# Mutating a nanobody against flagellar protein FliT

Target, FliT from Lachnospiraceae: MTGAYIDEIIKQYQKQYRIMTEIEHLTGELESAIQANDHVSIQLVLEMRQQAIHEMEACRRAVIILIDSIPVEQSGHIKGLLNKADDDIPGNEQEELLREKSYKVYEIVRHVIEMDRKLSLKTAGKDSFYYT

Starting nanobody, numbered sequentially rather than by an antibody scheme: QVQLVESGGGSVQAGGSLRLSCAASGSVSSIDDMGWYRQAPGKQRELVAAISKSGLTDYADFVKGRFTISRDNAKNTVYLQMNSLKPEDTAVYYCKAYVYKGWVPDDWDSYWGQGTQVTVSS

This is the structural model for those sequences.
């Protein structure tokens, strides 16, 4: 049932938001450790952040599988809601909730990428999840 | 654009081992993650294991250390070593590749293989 898949996708985005909140916090801790030149804390925080990124990637894969399980004539619409396409209008409250939850993740991911970019002025590249 | 070909399936007695292989061809430089899924008759397709380009792994709980996923990036091939096989492992095993297009917005392509049958008899 397509509705059951959409409910599970919403749960995955709620989980993604919690994980991104932790990554945001850890990124702030990383900034403080860098400013303090505290190399032990830098390494610890990087390891914690990498574990959280791994969990985020698993949630991302879960969303993809759920969307792949939806019939093709509906899955394009559902994916369009996630990509902020102006032409894809939510058809009901469930789809409105999906758009809302995915947009919250989009916003915090954007914010964390910007934080990471500022830190990457000195450590560019492979430690950022936006290069995965 | 990406084709996936599984091999290594077959029949084995309970307690035995099999090694599955999945070779990617086509636009292989764009592949990010790869993984194995399975589908038993009358059941939904479920994750078995996934591996990132950097080698980070994720396993379903039912694996319990019996299966090992690995990846050869130079050959664009993913492997699943299945040990201590049980009759409940009988399924069609599918290879999957993920091509991520970005996080902002979140976008991707995914590709499936045709599947390879694994049969475990008691």
């Amino acid at each position: 049932m397509t509705g059951a898949y959409i409910d599970e996708i919403i749960k995955q985005y709620q989980k993604q938001y919690r994980i991104m909140t932790e990554i945001e916090h850890l990124t702030g801790e990383l900034e403080s450790a860098i400013q303090a030149n505290d190399h032990v804390s830098i390494q610890l925080v990087l390891e914690m952040r990498q574990q959280a990124i791994h969990e985020m990637e698993a949630c991302r894969r879960a969303v993809i599988i759920l969307i792949d399980s939806i019939p093709v004539e509906q899955s394009g619409h559902i994916k369009g809601l996630l990509n902020k396409a102006d032409d894809d209008i939510p058809g009901n409250e469930q789809e409105e909730l999906l758009r809302e939850k995915s947009y919250k993740v989009y916003e915090i991911v954007r914010h964390v990428i910007e934080m990471d970019r500022k830190l990457s002025l000195k450590t560019a590249g492979k430690d950022s999840f936006y290069y995965t | 654009q990406v084709q996936l070909v599984e091999s290594g399936g077959g029949s084995v007695q309970a307690g035995g081992s099999l090694r599955l292989s999945c070779a990617a061809s086509g636009s292989v430089s764009s592949i990010d993650d790869m993984g194995w899924y399975r589908q038993a008759p009358g059941k939904q397709r479920e994750l078995v294991a996934a591996i990132s380009k950097s080698g980070l792994t994720d396993y379903a709980d039912f694996v319990k250390g019996r299966f090992t996923i690995s990846r050869d990036n130079a050959k664009n091939t993913v492997y699943l070593q299945m040990n201590s096989l049980k009759p409940e492992d009988t399924a069609v095993y599918y290879c999957k590749a993920y091509v991520y297009k970005g996080w902002v917005p979140d976008d991707w392509d995914s590709y499936w293989g045709q599947g390879t049958q694994v049969t475990v008899s008691s």

All structures and binding outcomes here are computed predictions, not measurements.

## Mutant 1

Q: In the binder's CDR3 loop, Tyr100 rests against target Arg60 and Ile64, Asp106 forms a salt bridge with that arginine, and Ser110 grazes target Ile64 and Asp68. What happens to predicted binding on mutating tyrosine 100 to leucine, aspartate 106 to tyrosine and serine 110 to threonine?

A: It probably deteriorates sharply, so the starting design remains the running best. No reliable binding pose emerges. Disrupted contacts around target Arg60 may be responsible, but this mutant cannot separate the mutations.

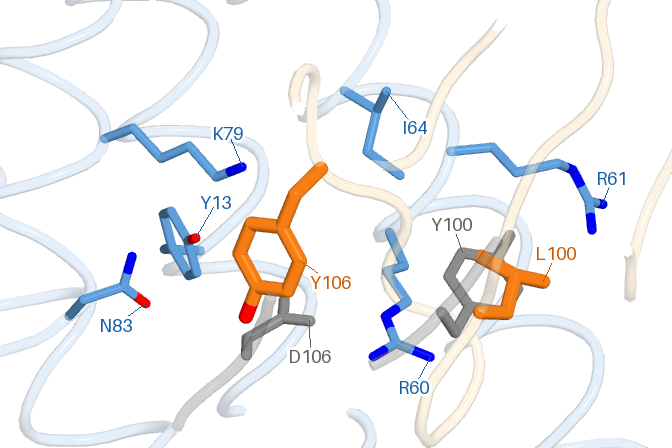
Binder aspartate 106 to tyrosine and tyrosine 100 to leucine, overlaid on the earlier pose near target Arg60 and Ile64, with old side chains gray, new ones orange and target residues blue. In every panel, a dashed line is a polar contact in that particular model; a bond that most other predictions lack is treated as absent in the text.

## Mutant 2

Q: Binder Thr57, in CDR2, makes no lasting contact. Binder Trp103 lies against target Met56, Arg60, Val109 and Phe129, and binder Asp106 pairs with the same arginine. Is the binder improved by threonine 57 to alanine, tryptophan 103 to leucine and aspartate 106 to alanine?

A: It appears not; predicted binding worsens. Leu103 keeps only target Val109, the alanines hardly reach the target, and binder Trp108 loses its backbone hydrogen bond to target Lys79. The lost packing and salt bridge probably outweigh gains such as a hydrogen bond from binder Ser54 to target Glu57.

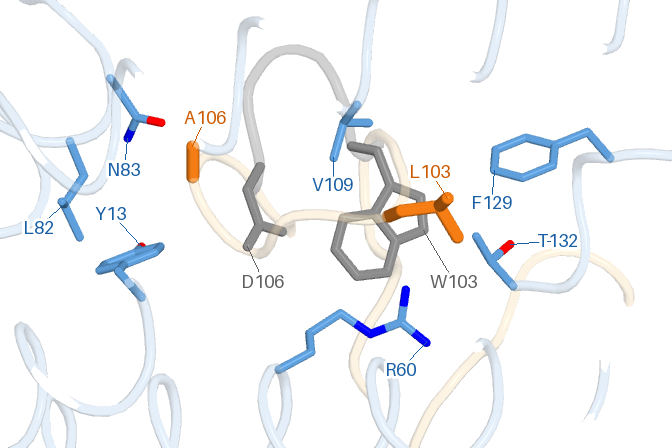
Binder tryptophan 103 to leucine and aspartate 106 to alanine, with target Arg60, Val109 and Phe129.

## Mutant 3

Q: Binder Val104, in CDR3, nestles against target Tyr106, Val109 and Arg110. Is the valine 104 to arginine mutant predicted to bind more weakly than the running best, or more strongly?

A: Weaker binding is expected. The mutant's placement on the target is uncertain, but a long, positive side chain plausibly suits neither this largely nonpolar patch nor the charge of target Arg110.

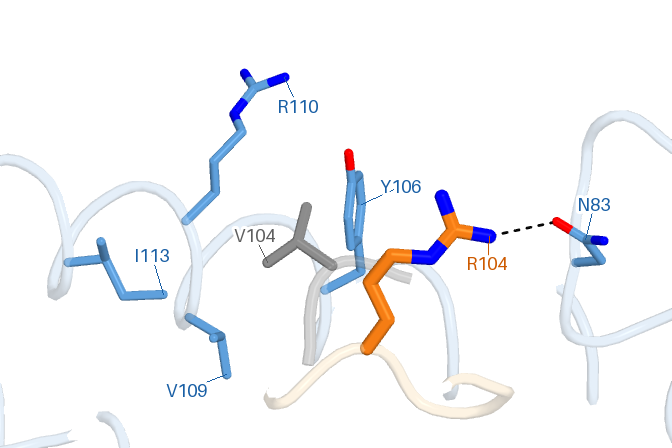
Binder valine 104 to arginine, with target Tyr106, Val109 and Arg110.

## Mutant 4

Q: At that same patch of target Tyr106, Val109 and Arg110, how does mutating binder valine 104 to alanine compare with the running best?

A: It probably underperforms by a wide margin, and no dependable pose is found. Alanine is nonpolar too, which suggests that the patch needs valine's branched bulk as well as its hydrophobicity.

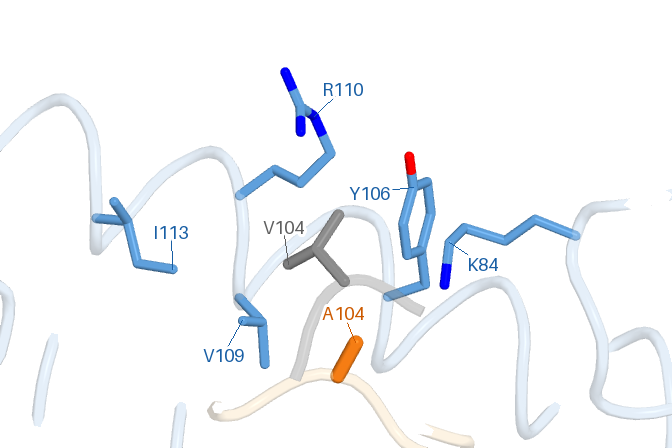
Binder valine 104 to alanine, with target Tyr106, Val109 and Arg110.

## Mutant 5

Q: Binder Ser110 only brushes target Ile64 and Asp68. What happens to predicted binding with serine 110 to threonine alone?

A: It probably stays level, and serine is kept. Thr110 makes no persistent contact. Binder Tyr98 gains a hydrogen bond to target Asp68, while binder Ala50 loses its packing against target Arg61. This position seems peripheral, which points to the other mutations as the trouble in mutant 1.

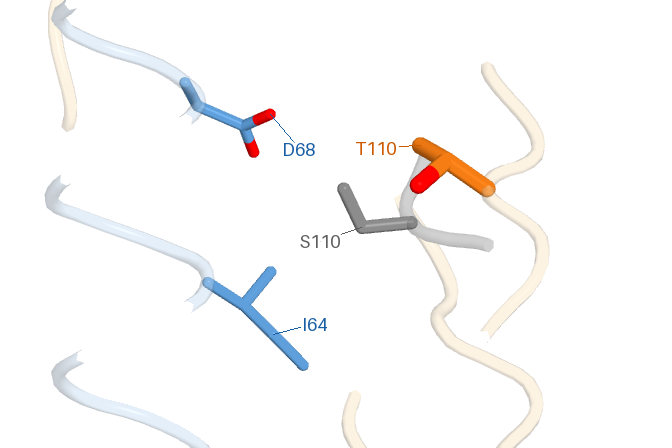
Binder serine 110 to threonine, with target Ile64 and Asp68.

## Mutant 6

Q: Binder Pro105, in CDR3, lightly touches target Asn83 and Tyr106. Is the binder improved by proline 105 to arginine?

A: It appears not; predicted binding worsens greatly, with no convincing pose. Proline's slight contacts do not explain this. Its ring restricts the backbone, so it may hold its neighbors Trp103 and Val104 in position.

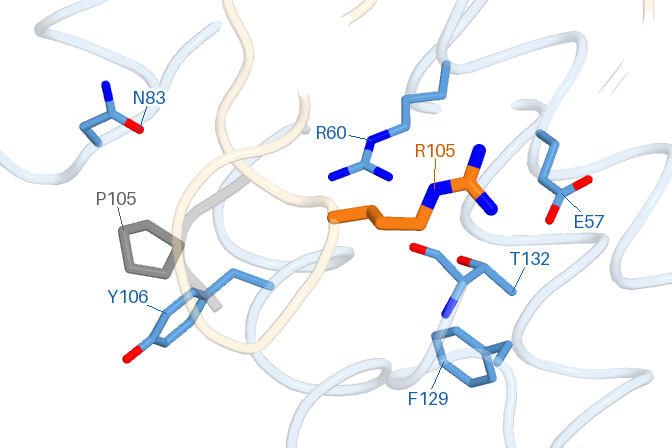
Binder proline 105 to arginine, overlaid on the earlier pose near target Asn83 and Tyr106.

## Mutant 7

Q: Binder Asp106 sits against target Arg60 in a salt bridge. Would aspartate 106 to glutamate make predicted binding weaker than in the running best, or stronger?

A: Much weaker, most likely, and the binder cannot be placed reliably. The charge is unchanged, so glutamate's extra methylene may fit poorly between loop and target. Even a conservative mutation can upset local geometry.

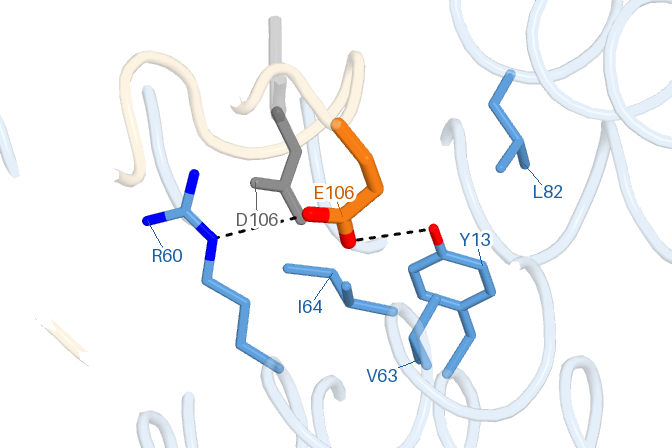
Binder aspartate 106 to glutamate, with target Tyr13, Arg60 and Leu82.

## Mutant 8

Q: Binder Tyr100 contacts target Arg60 and Ile64, while binder Trp103 and Val104 cover a surface including target Met56, Tyr106 and Val109. How does combining tyrosine 100 to phenylalanine, tryptophan 103 to leucine and valine 104 to glycine compare with the running best?

A: It probably falls far short, and no trustworthy complex emerges. Each mutation removes atoms from a contacting side chain. Lost packing at position 104 would agree with mutant 4, though the blame cannot be divided here.

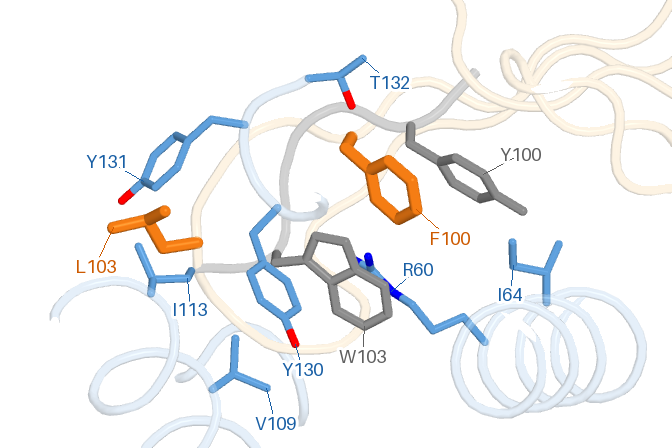
Binder tryptophan 103 to leucine and tyrosine 100 to phenylalanine, with target Arg60, Ile64 and Val109.

## Mutant 9

Q: Binder Asp33, in CDR1, forms a salt bridge with target Arg61. What happens to predicted binding with aspartate 33 to proline?

A: It probably deteriorates severely, leaving the pose unresolved. Besides removing the charge, proline eliminates a backbone hydrogen-bond donor and constrains the chain, which may distort the end of CDR1.

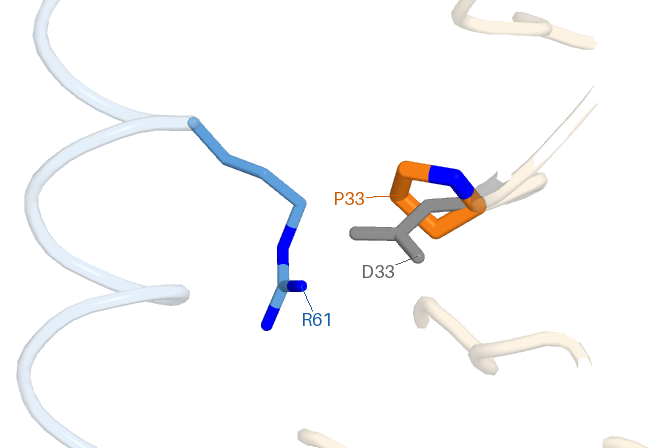
Binder aspartate 33 to proline, overlaid on the earlier pose beside target Arg61.

## Mutant 10

Q: Binder Tyr100 leans on target Arg60 and Ile64. Is the binder improved by tyrosine 100 to histidine?

A: It appears so in the prediction, and this becomes the running best. His100 gives up target Ile64 but stays against target Arg60 and adds a hydrogen bond to it. In the binder's framework, Tyr37 now meets target Asp68, Arg45 hydrogen-bonds to that residue's backbone, and Gln44 reaches target Pro71. The smaller ring may let the framework settle closer.

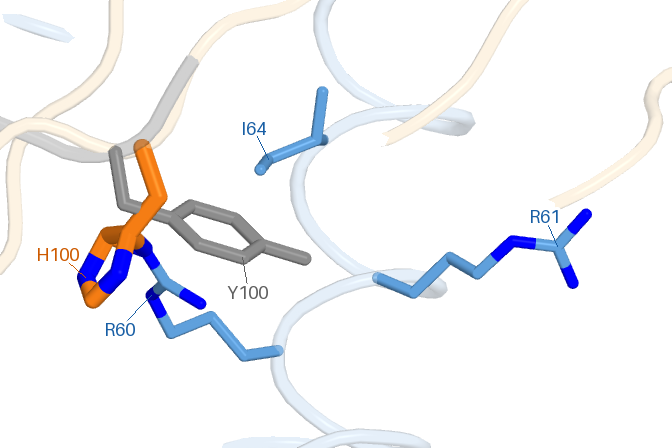
Binder tyrosine 100 to histidine, with target Arg60, Arg61 and Ile64.

## Mutant 11

Q: Binder Ser52 and Leu56, in CDR2, skim target Arg61, and binder His100 hydrogen-bonds to target Arg60. Would serine 52 to lysine, leucine 56 to valine and histidine 100 to serine together make predicted binding weaker or stronger?

A: Far weaker, most likely, with no credible pose. Serine cannot supply a ring's packing, and lysine may be repelled by target Arg61, but neither effect is isolated.

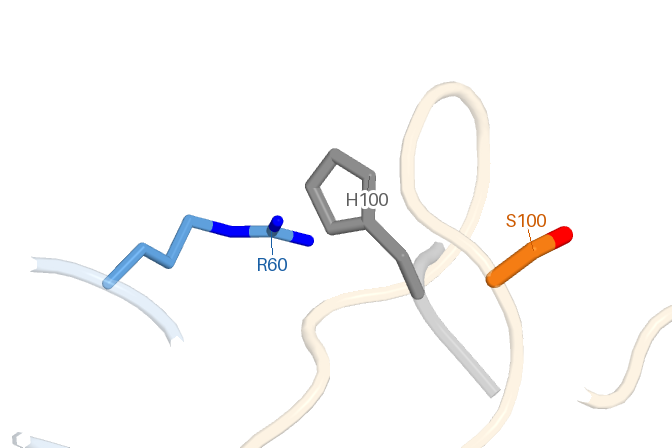
Binder histidine 100 to serine, overlaid on the earlier pose beside target Arg60.

## Mutant 12

Q: Binder Asp33 pairs with target Arg61, which binder Leu56 grazes, and binder His100 holds target Arg60. How does combining aspartate 33 to tryptophan, leucine 56 to serine and histidine 100 to tyrosine compare with the running best?

A: It probably outperforms it, and all three mutations carry forward. Trp33 spreads across target Arg61, Ile64 and Ile65, Ser56 remains marginal, and Tyr100 rests on target Arg60 without the hydrogen bond. Target Asp68 gains hydrogen bonds from binder Tyr37 and Tyr98 but loses contacts with binder Arg45, Ser110 and Trp112. Covering the isoleucines plausibly more than repays the lost salt bridge, although tryptophan cannot be credited alone.

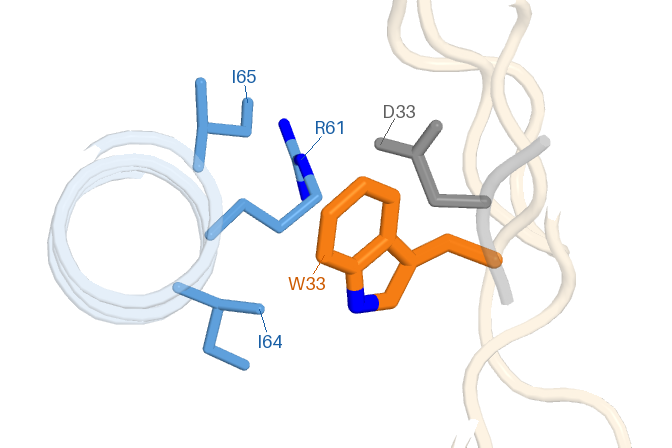
Binder aspartate 33 to tryptophan, with target Arg61, Ile64 and Ile65.

## Mutant 13

Q: Binder Tyr98, in CDR3, presses on target Ile64 and hydrogen-bonds to target Asp68. What happens to predicted binding with tyrosine 98 to threonine?

A: It probably improves, giving a new running best. Thr98 scarcely reaches target Ile64, but binder Tyr100 regains its packing there, and binder Trp112 returns to target Asp68. With bulky Trp33 on the same patch, a smaller residue may relieve crowding.

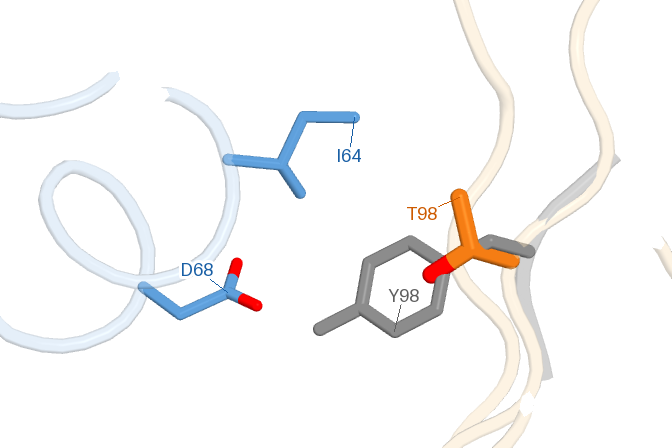
Binder tyrosine 98 to threonine, with target Ile64 and Asp68.

## Mutant 14

Q: Binder Ser52 brushes target Arg61, binder Asp58 forms a salt bridge with it, and binder Gly102 makes a backbone hydrogen bond to target Arg60. Is the binder improved by serine 52 to histidine, aspartate 58 to arginine and glycine 102 to valine?

A: It appears not; predicted binding is far worse, and no clear pose emerges. Arginine may turn attraction into repulsion, and valine may strain a turn that glycine permits. Their separate effects are unknown.

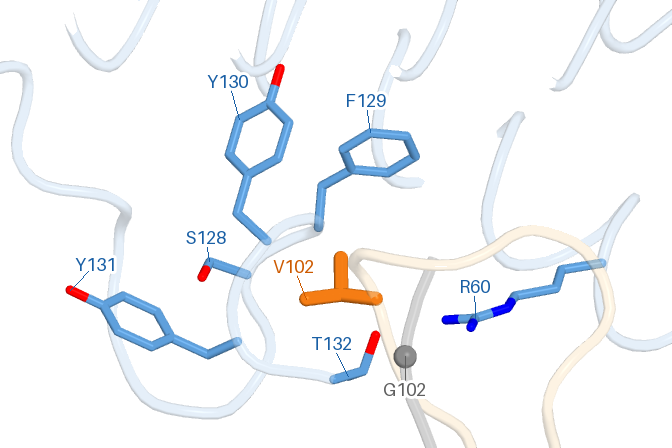
Binder glycine 102 to valine, overlaid on the earlier pose near target Arg60 and Phe129.

## Mutant 15

Q: In the binder, Trp33 covers target Arg61, Ile64 and Ile65, Thr98 grazes target Ile64, and Val104 contacts target Tyr106 and Arg110. Would tryptophan 33 to aspartate, threonine 98 to phenylalanine and valine 104 to glycine together make predicted binding weaker or stronger?

A: Much weaker, most likely. Asp33 recovers its salt bridge to target Arg61 and Phe98 covers the isoleucines, but Gly104 only skims target Val109. Binder Asp106 and Asp107 lose their salt bridges to target Arg60 and Lys79, while the loop picks up target Tyr13 and Leu82. Removing valine may let CDR3 slip, though the other mutations could contribute.

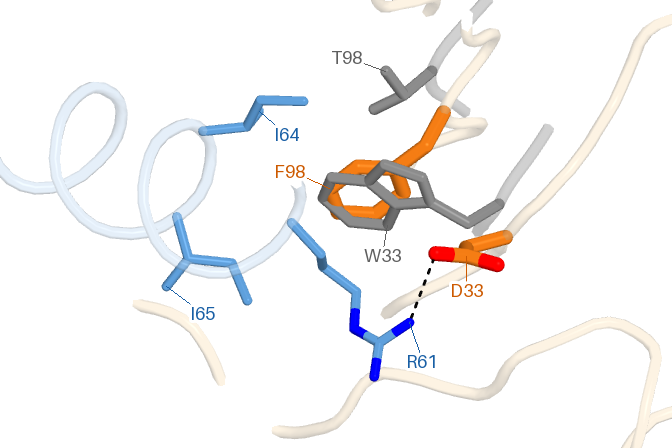
Binder tryptophan 33 to aspartate and threonine 98 to phenylalanine, with target Arg61, Ile64 and Ile65.

## What FliT wants from a binder

Mutant 13 is the best overall and is predicted to bind far better than the start. It carries aspartate 33 to tryptophan, leucine 56 to serine and tyrosine 98 to threonine.

Final sequence: QVQLVESGGGSVQAGGSLRLSCAASGSVSSIDWMGWYRQAPGKQRELVAAISKSGSTDYADFVKGRFTISRDNAKNTVYLQMNSLKPEDTAVYYCKATVYKGWVPDDWDSYWGQGTQVTVSS

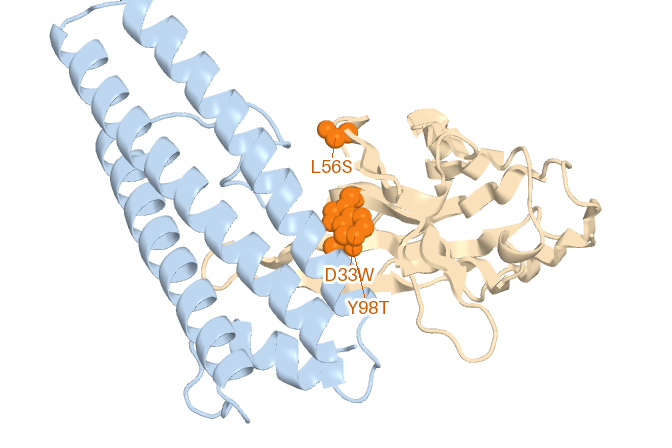
The whole final complex, with the target pale blue, the binder pale orange and side chains that differ from the start as orange spheres.

The predictions favor nonpolar cover for the target's helices. Binder Trp33, Tyr100 and Trp108 surround target Ile64, binder Trp103 covers target Met56 and Val109, and binder Val104 meets target Tyr106 and Arg110. Alongside Trp33, threonine is favored over tyrosine at binder position 98. Position 100 accepts histidine or tyrosine.

The favored design also complements the target's charges: binder Asp58, Asp106 and Asp107 pair with target Arg61, Arg60 and Lys79, respectively, while binder Lys96 and Tyr37 engage target Asp68.

In the binder, the predictions favor keeping Pro105 and, less certainly, Gly102, probably for loop shape. They disfavor proline at position 33, shrinking Val104 or making it positive, and lengthening Asp106 even with its charge preserved.